# Side-chain replacements in a minibinder against a Bacteroidales tetratricopeptide repeat protein

This site on a tetratricopeptide repeat-containing protein from Bacteroidales posed a problem of mixed chemistry. Two target tyrosines offered both rings to cover and hydroxyls to satisfy, amid charged and polar side chains that are costly to strip of water.

Target sequence: MMEKKSYDDLYDALEHCKVDSEEEFELYKEMVAICEDGIKDFRDDLEDDGARGFMPLEVDHYAAPMDNLSRIYMKRGEHDKALHLLEQVMPMYRILEIFEKKYTYQRCYALKAMAECLDKLGRDNMAILCKYELKHLQQEVLESRENAGSCFK

Starting minibinder, 68 residues: MSPEKKAVIDGLRDKIEKSDVDEEVFARLQAEIDAAEREGIISHNKAIKLIEELDAASKASTLRRAGL

Modelled complex:
């Protein structure tokens, strides 16, 4: 009764949830609400504490629920709501990619999803721009795999 | 996690671990991961984790082919 669900509690609940269920949908909406509050608090801390502005790990915790919820909205045909979330997620993945190249995959998948949403919404010119960026990133991840063990960066 | 979901995930991981992952194998296994997500067998979060494992396997395979 006295316990509020934490991010970790919601994450654990998702592990037992049926994919694409109403329970999954409600859990992700709760997680996104927590992440929106956390991003606000994190931004305030960063501006006030220049010595400890460690964004990467916490930004990933904020981006992932929004990304997952966007996919549920897409499956439900709510492409405008999905696009809104993906537009918030993209800057987060661009920042994360600066620190860890593995986030290029998350950016690739998010761009593909954005292009699909834009196509469904009839915004063809914007969808084409997403597809061009996606093609560039796909080449980067290919080169990353081909250059494994290289010192050159 | 349901037994069916676990079996799909474990099967994909087994293929990733046992394959010599070149570009063609990578594309095939990525398509299997994407299909599993599209079909509602795995979440997007699980698909991303499997792609990260596939990326690591590809890099390991590249090193093995180079004799490193």
């Amino acid at each position: 009764m006295m316990e509020k669900k934490s991010y970790d509690d919601l994450y654990d609940a998702l592990e037992h949830c049926k994919v694409d269920s109403e329970e999954e949908f409600e859990l992700y909406k709760e997680m996104v609400a927590i992440c929106e509050d956390g991003i606000k608090d994190f931004r305030d801390d960063l501006e006030d504490d220049g010595a400890r502005g460690f964004m990467p790990l916490e930004v990933d915790h904020y981006a992932a629920p929004m990304d997952n919820l966007s996919r549920i909205y897409m499956k439900r045909g709510e492409h405008d709501k999905a696009l809104h979330l993906l537009e918030q997620v993209m800057p987060m993945y661009r920042i994360l990619e600066i620190f860890e190249k593995k986030y290029t995959y998350q950016r690739c998948y998010a761009l593909k999803a954005m292009a699909e949403c834009l196509d469904k919404l009839g915004r063809d010119n914007m969808a084409i721009l997403c597809k061009y960026e996606l093609k560039h990133l796909q080449q980067e991840v290919l080169e990353s795999r081909e250059n494994a063990g290289s010192c050159f960066k | 996690m349901s037994p069916e979901k676990k079996a799909v995930i474990d099967g994909l991981r087994d293929k990733i671990e046992k394959s010599d992952v070149d570009e063609e194998v990578f594309a095939r296994l990525q398509a299997e991961i994407d299909a599993a997500e599209r079909e509602g067998i795995i979440s997007h979060n699980k698909a991303i984790k499997l792609i990260e494992e596939l990326d690591a396997a590809s890099k390991a395979s590249t090193l093995r082919r180079a004799g490193l």

The binder's second and third helices met target Tyr105 and Tyr109, with the interface extending to target Arg71 on one side and Arg145 on the other. All structures and binding effects described here were computed, and none was measured in a laboratory. Each variant made replacements in the baseline, the best binder up to that point, and was compared with it.

## Isoleucine 41 to tyrosine, histidine 44 to tyrosine, isoleucine 48 to serine

In the binder's third helix, His44 hydrogen-bonded to target Arg71 and lay against it and Tyr109, while Ile48 covered target Gln106 and Tyr109. Binder Ile41, in the preceding loop, grazed target Val19. Replacing all three brought a large predicted loss. The variant could not be placed reliably on the target, and no single replacement could be blamed.

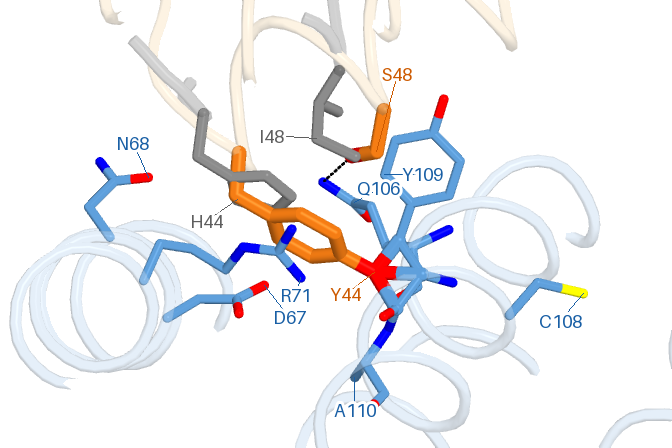
Histidine 44 to tyrosine and isoleucine 48 to serine near target Arg71, Gln106 and Tyr109, with old side chains gray, new ones orange and target residues blue. Throughout, dashed lines are the polar contacts of just the one model drawn; only those that persist from model to model count as bonds in the text.

## Histidine 44 to leucine

Here leucine alone replaced the binder's His44, the partner of target Arg71 and Tyr109. Predicted binding was much weaker, and no dependable binding mode emerged. Leucine has neither a flat ring nor a hydrogen-bonding side chain, so either feature may have been missed.

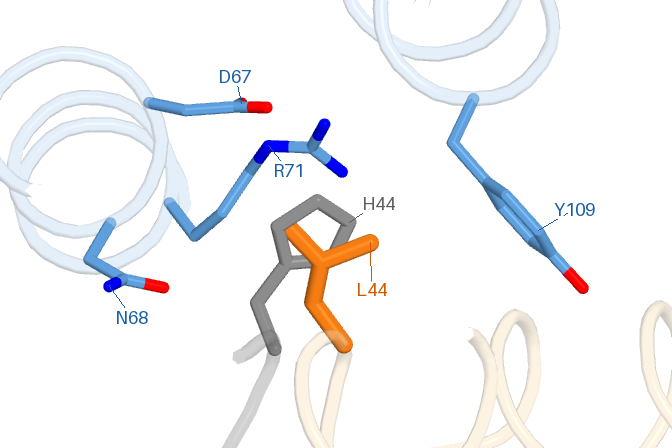
Histidine 44 to leucine beside target Asp67, Asn68, Arg71 and Tyr109.

## Glutamate 23 to glutamine, phenylalanine 26 to histidine, leucine 63 to arginine

In the binder's second helix, Glu23 touched target Leu142 near the like-charged Glu146, and Phe26 rested on target Tyr105 and Arg145. Binder Leu63 brushed target Ala148 and Gly149. The variant scored far below the baseline, and its position was uncertain. A more polar ring at 26 may have outweighed any relief of charge repulsion, although the effects were not separated.

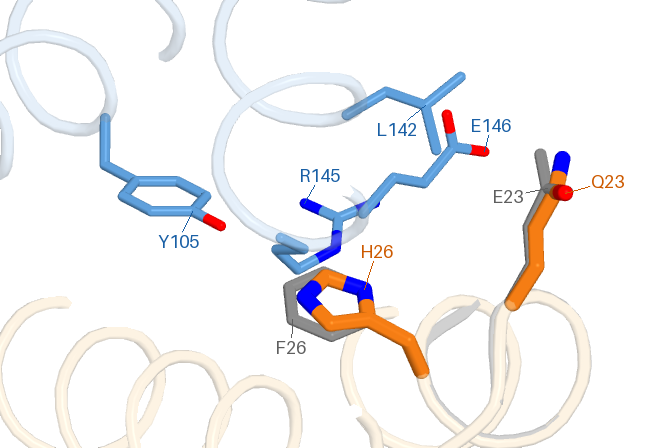
Phenylalanine 26 to histidine and glutamate 23 to glutamine, overlaid on the baseline pose near target Tyr105, Leu142, Arg145 and Glu146.

## Aspartate 34 to glutamate, lysine 46 to isoleucine, lysine 59 to methionine

Binder Asp34 touched and hydrogen-bonded to target Tyr109. Binder Lys59 hydrogen-bonded to target Ser144 and lay along Arg145 and Ala148, whereas binder Lys46 had no consistent partner. Predicted affinity was far lower with these replacements. No reliable complex formed, perhaps because two hydrogen-bonding side chains changed at once.

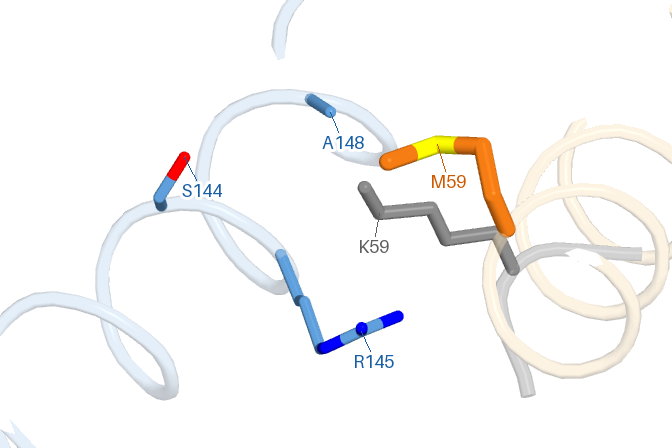
Lysine 59 to methionine beside target Ser144, Arg145 and Ala148.

## Aspartate 34 to glutamine

This variant changed only Asp34, a second-helix partner of target Tyr109. The result was a large predicted loss, with no clear placement of the binder. Glutamine can hydrogen-bond but is longer and neutral, which suggested that aspartate's short reach, its charge or both mattered.

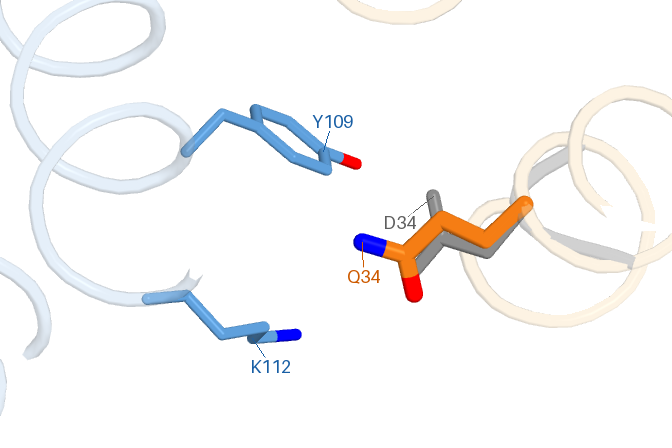
Aspartate 34 to glutamine, overlaid on the baseline pose near target Tyr109 and Lys112.

## Histidine 44 to tyrosine, glutamate 52 to histidine

Both replacements fell in the binder's third helix, where His44 met target Arg71 and Tyr109, and Glu52 hydrogen-bonded to target Gln106. Predicted binding was stronger, and both were carried into the new baseline.

Binder Tyr44 kept histidine's contacts, added packing against target Asp67 and Asn68, and hydrogen-bonded to Asp67. Binder His52 retained the bond to target Gln106, lay against Lys102 and Tyr105, and hydrogen-bonded to the Lys102 backbone. Elsewhere, binder Glu37 gained a salt bridge to target Lys75, while binder Glu23 left target Leu142. Each new ring plausibly helped by covering more surface while satisfying polar groups, but their shares were unknown.

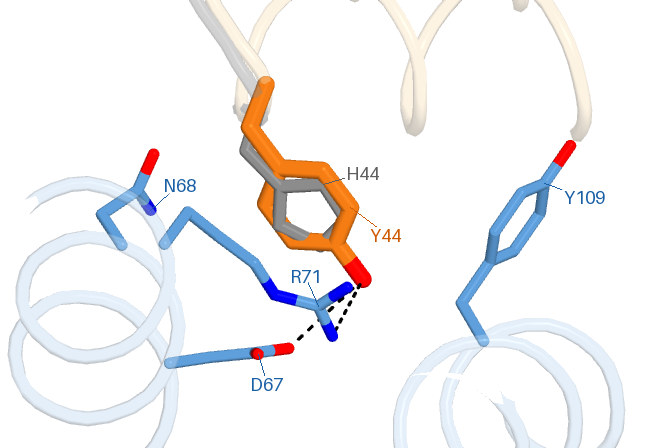
Histidine 44 to tyrosine among target Asp67, Asn68, Arg71 and Tyr109.

## Phenylalanine 26 to tyrosine, aspartate 34 to phenylalanine, aspartate 55 to tyrosine

Binder Asp34 and Asp55 hydrogen-bonded to target Tyr109 and Tyr105 respectively, and binder Phe26 leaned on target Tyr105 and Arg145. This combination scored far below the new baseline and had no trustworthy pose. Bulky rings in place of the short carboxylates may have crowded the tyrosines and deprived them of hydrogen-bond acceptors.

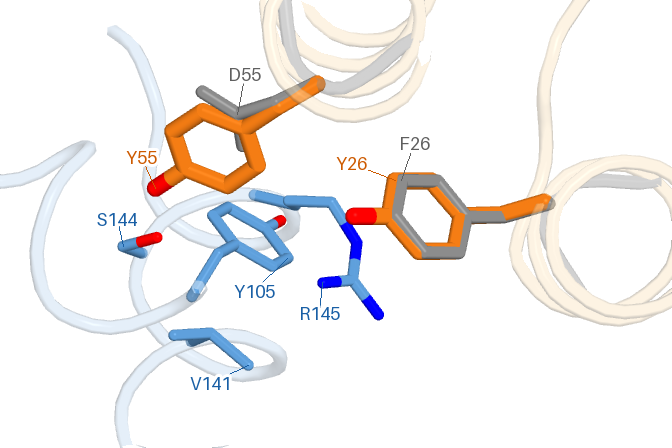
Aspartate 55 to tyrosine and phenylalanine 26 to tyrosine, overlaid on the baseline pose near target Tyr105 and Arg145.

## Phenylalanine 26 to tyrosine, histidine 52 to threonine, leucine 68 to threonine

Binder Phe26 and His52 both touched target Tyr105, with His52 also bonding to target Lys102 and Gln106. The binder's terminal Leu68 skimmed target Gly149. A large predicted loss followed, leaving the binding geometry unresolved. Threonine may have been too short to span histidine's partners, though the added hydroxyl at 26 could also have been responsible.

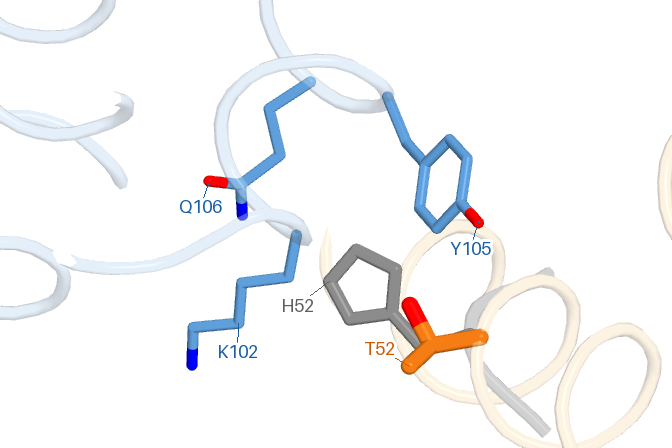
Histidine 52 to threonine beside target Lys102, Tyr105 and Gln106.

## Phenylalanine 26 to methionine, tyrosine 44 to phenylalanine

One replacement removed the binder ring lying on target Tyr105 and Arg145. The other removed the hydroxyl of binder Tyr44, which hydrogen-bonded to target Asp67 and Arg71. Predicted affinity was much lower. With no reliable structure, the costs of a flexible chain at 26 and a less polar ring at 44 could not be distinguished.

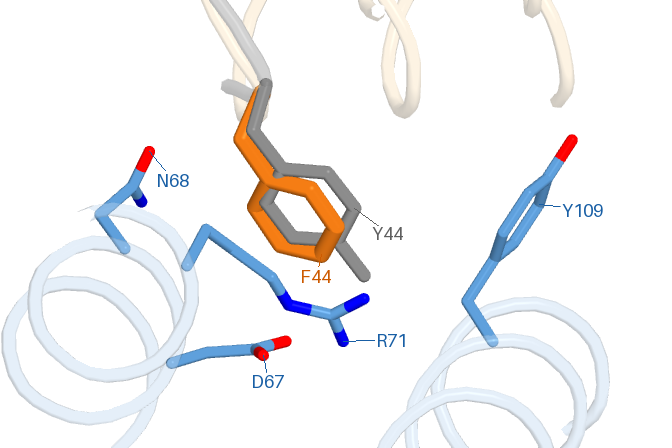
Tyrosine 44 to phenylalanine, overlaid on the baseline pose near target Asp67, Arg71 and Tyr109.

## Tyrosine 44 to leucine, asparagine 45 to histidine, histidine 52 to glutamine

All three binder residues made hydrogen bonds: Tyr44 to target Asp67 and Arg71, Asn45 through its backbone to target Asn68, and His52 to target Lys102 and Gln106. The variant scored far below the baseline and found no definite position. Losing both rings was a plausible cause, though the replacement at 45 could have contributed.

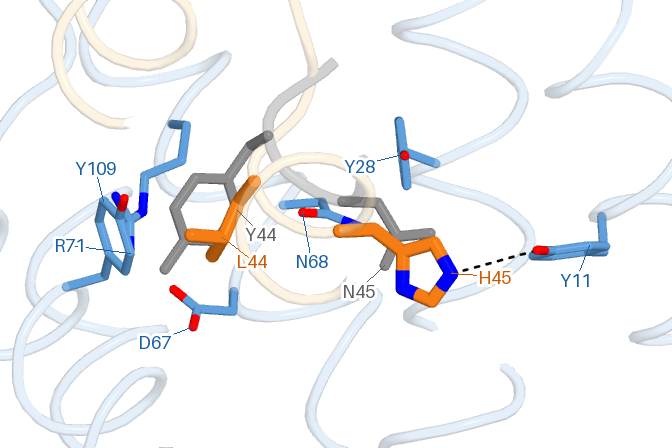
Tyrosine 44 to leucine and asparagine 45 to histidine near target Tyr28, Asp67, Asn68 and Arg71.

## Tyrosine 44 to phenylalanine

This replacement removed only the hydroxyl from binder Tyr44, the hydrogen-bonding partner of target Asp67 and Arg71. Predicted binding was far weaker, and the complex became uncertain. A ring alone was apparently insufficient, probably because these charged neighbours needed a polar partner when covered.

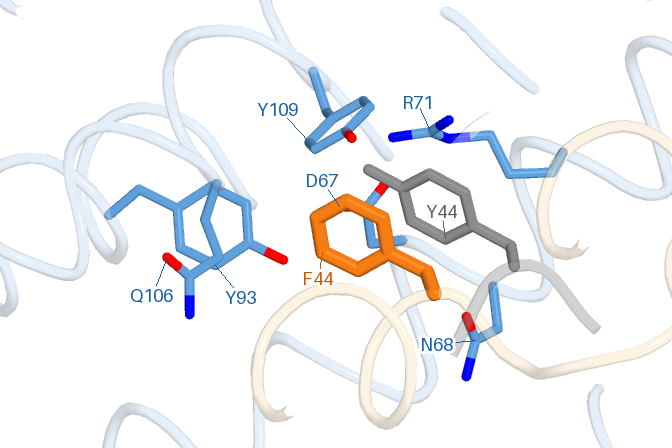
Tyrosine 44 to phenylalanine among target Asp67, Asn68, Arg71 and Tyr109.

## Lysine 5 to glutamate

Lys5, in the binder's first helix, had no lasting contact with the target. Reversing its charge produced a predicted gain, and Glu5 joined the baseline. The new side chain only grazed target Val19, so direct contacts did not explain the result. Glutamate near a helix's amino terminus can stabilize that helix, which was one possible reason.

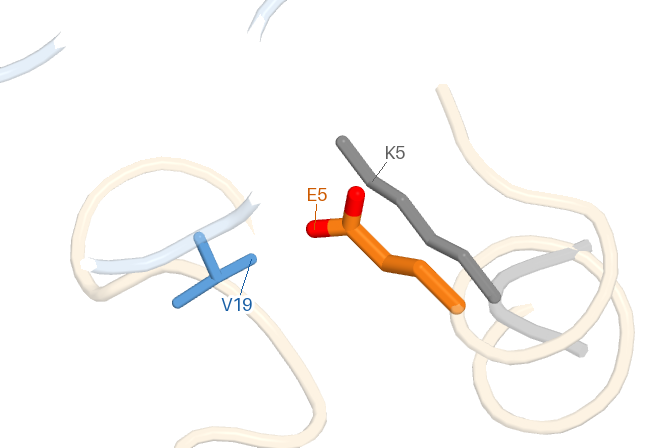
Lysine 5 to glutamate near target Val19.

## Phenylalanine 26 to leucine, tyrosine 44 to valine, isoleucine 51 to methionine

Binder Ile51 spanned target Tyr105 and Tyr109, with binder Phe26 also touching the former and Tyr44 the latter. Replacing the three gave far lower predicted affinity and no credible pose. Valine lacks the hydroxyl that had seemed important at 44, so the result said little about the other two replacements.

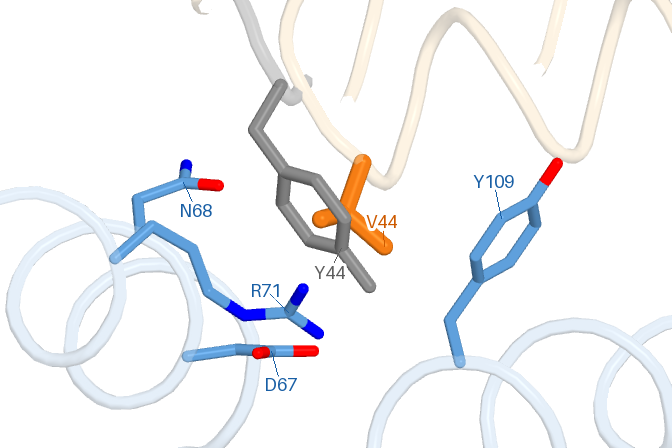
Tyrosine 44 to valine beside target Asp67, Asn68, Arg71 and Tyr109.

## Tyrosine 44 to glutamate, isoleucine 48 to leucine

Binder Tyr44 lay among target Asp67, Asn68, Arg71 and Tyr109, and binder Ile48 covered target Gln106 and Tyr109. The predicted loss was large, with the binder's placement in doubt. Glutamate might have paired with Arg71, but it offered no ring and could have repelled Asp67. The altered branching at 48 was not tested alone.

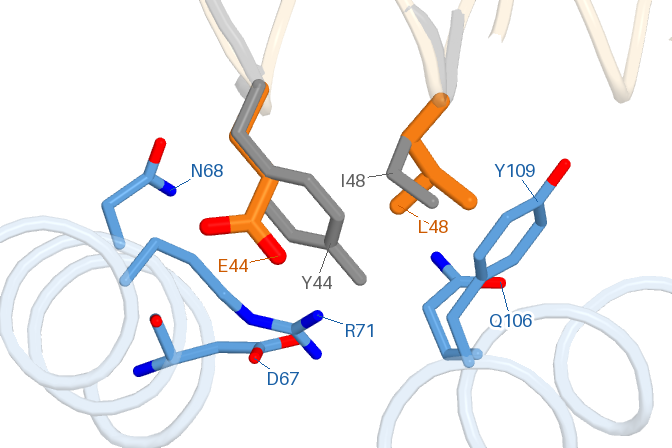
Tyrosine 44 to glutamate and isoleucine 48 to leucine, overlaid on the baseline pose near target Asp67, Arg71, Gln106 and Tyr109.

## Glutamine 30 to tryptophan, histidine 52 to tyrosine

Binder Gln30 hydrogen-bonded to target Tyr109, while binder His52 engaged target Lys102, Tyr105 and Gln106. With larger aromatics at both positions, the variant scored far below the baseline.

Binder Trp30 kept the hydrogen bond and touched both target tyrosines. Binder Tyr52 preserved histidine's contacts except the bond to the target's Lys102 backbone. However, binder Phe26 parted from target Tyr105, binder Glu23 lost a salt bridge to target Arg145, and binder Ser58 exchanged packing on that arginine for a hydrogen bond. The extra bulk may have made local contacts at its neighbours' expense.

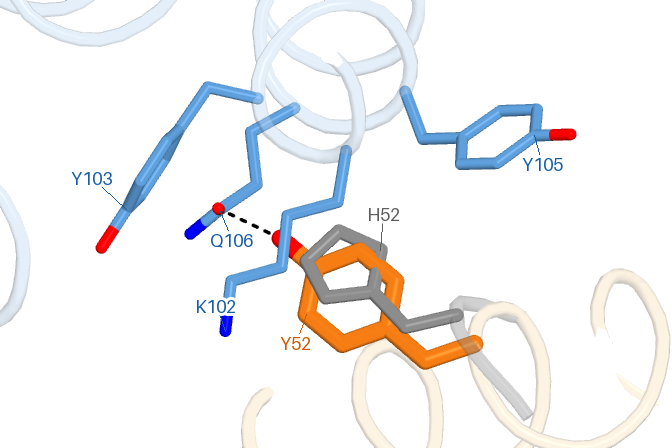
Histidine 52 to tyrosine beside target Lys102, Tyr103, Tyr105 and Gln106.

## Tyrosine 44 to leucine, serine 58 to alanine

Binder Tyr44 bridged target Asp67, Arg71 and Tyr109, and farther along its helix Ser58 rested on target Arg145. Predicted binding was much weaker after both were replaced.

Binder Ala58 kept serine's contact. Binder Leu44 still touched target Asp67, Asn68 and Arg71, but made no hydrogen bonds and missed Tyr109. That tyrosine also lost its contacts with binder Gln30 and Ile48, while binder Asn45 gained hydrogen bonds to target Tyr28 and Asn68. Given the earlier single replacements at 44, leucine was the likelier cause.

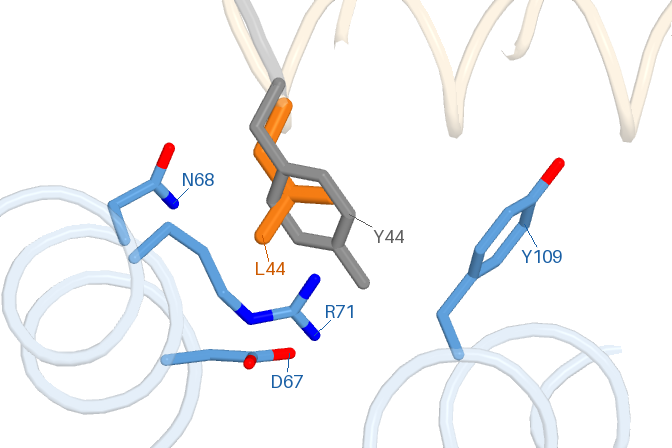
Tyrosine 44 to leucine among target Asp67, Asn68, Arg71 and Tyr109.

## Aspartate 55 to tryptophan

Asp55, in the binder's third helix, touched and hydrogen-bonded to target Tyr105. Tryptophan there caused a large predicted loss. It lay against target Lys101, Lys102 and Tyr105 without that hydrogen bond. Binder His52 lost its contact with target Tyr105 and its bond to the Lys102 backbone, and binder Tyr44 separated from target Tyr109. The bulky indole probably disturbed a fit that the short acid had allowed.

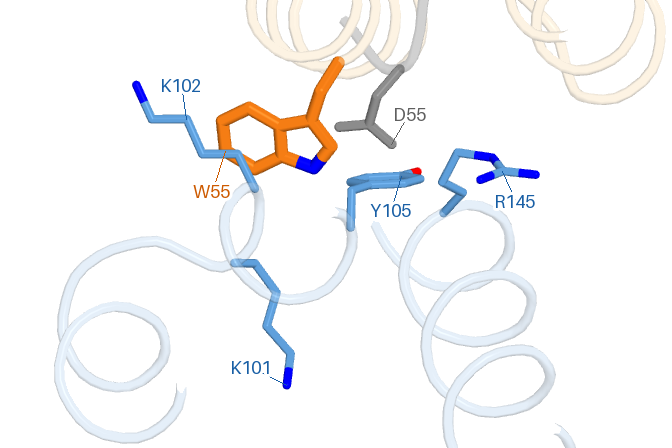
Aspartate 55 to tryptophan near target Lys101, Lys102, Tyr105 and Arg145.

## Serine 2 to threonine, isoleucine 41 to glutamate, alanine 66 to lysine

Binder Ser2 and Ala66, near opposite ends of the chain, had no regular target partners, and Ile41 only brushed target Val19. Predicted affinity was higher, and all three replacements were kept.

Binder Lys66 hydrogen-bonded to the backbone of target Glu146 and Ala148. Binder Thr2 lightly touched target Glu15 through Lys18, and binder Glu41 still skimmed target Val19. Binder Glu5 and Leu63 settled against target Val19 and Ala148 respectively. Lysine's reach to backbone carbonyls at the end of a target helix offered a plausible explanation, but no variant isolated it.

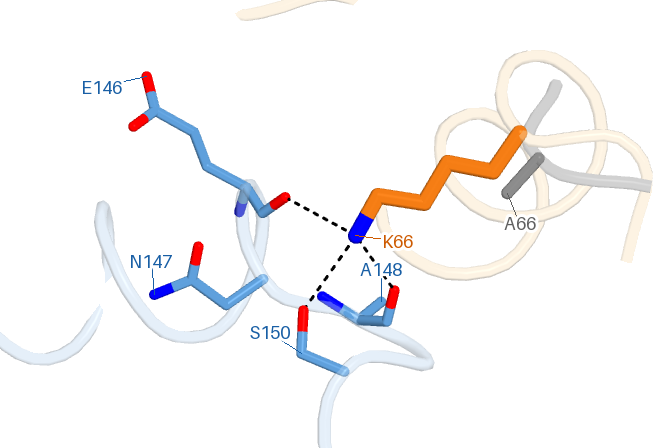
Alanine 66 to lysine beside target Glu146, Asn147, Ala148 and Ser150.

## The resulting design and the target's preferences

That last variant was the best overall and scored far above the start, with a confidently predicted interface. It carried Thr2, Glu5, Glu41, Tyr44, His52 and Lys66.

Final sequence: MTPEEKAVIDGLRDKIEKSDVDEEVFARLQAEIDAAEREGEISYNKAIKLIHELDAASKASTLRRKGL

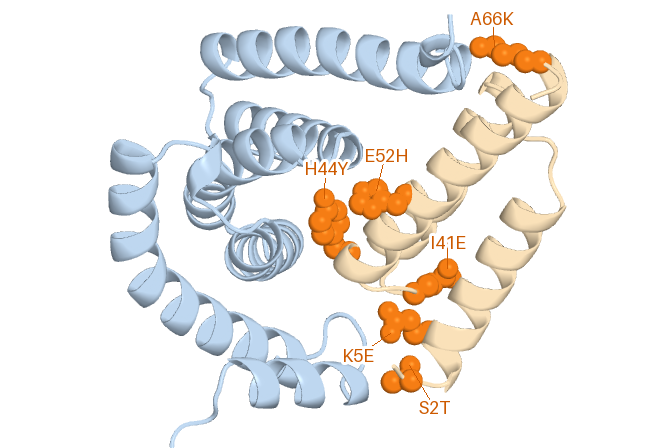
The whole final complex, with the target pale blue, the binder pale orange and side chains that differ from the start as orange spheres.

The predictions favored surrounding target Tyr105 and Tyr109 with both nonpolar packing and compact hydrogen-bonding groups. Binder Phe26, Ile48 and Ile51 supplied the packing, although none was varied alone. Binder Gln30, Asp34 and Asp55 supplied the hydrogen bonds, and neither aspartate tolerated the single replacement tried.

Beside this core, the predictions favored rings bearing polar groups: tyrosine at binder position 44, hydroxyl included, against target Asp67 and Arg71, and histidine at 52 between target Lys102 and Gln106. At the rim they favored glutamate at 5 and, less certainly, lysine at 66. Binder Glu23, Glu37 and Lys46 completed the modelled interface through salt bridges to target Arg145, Lys75 and Glu15 respectively.

The changes to avoid, by these predictions, were a nonpolar side chain at 44, glutamine at 34 and tryptophan at 55. Combinations that replaced Phe26 or added aromatic bulk around the target tyrosines were also disfavored, even when the larger rings made new contacts.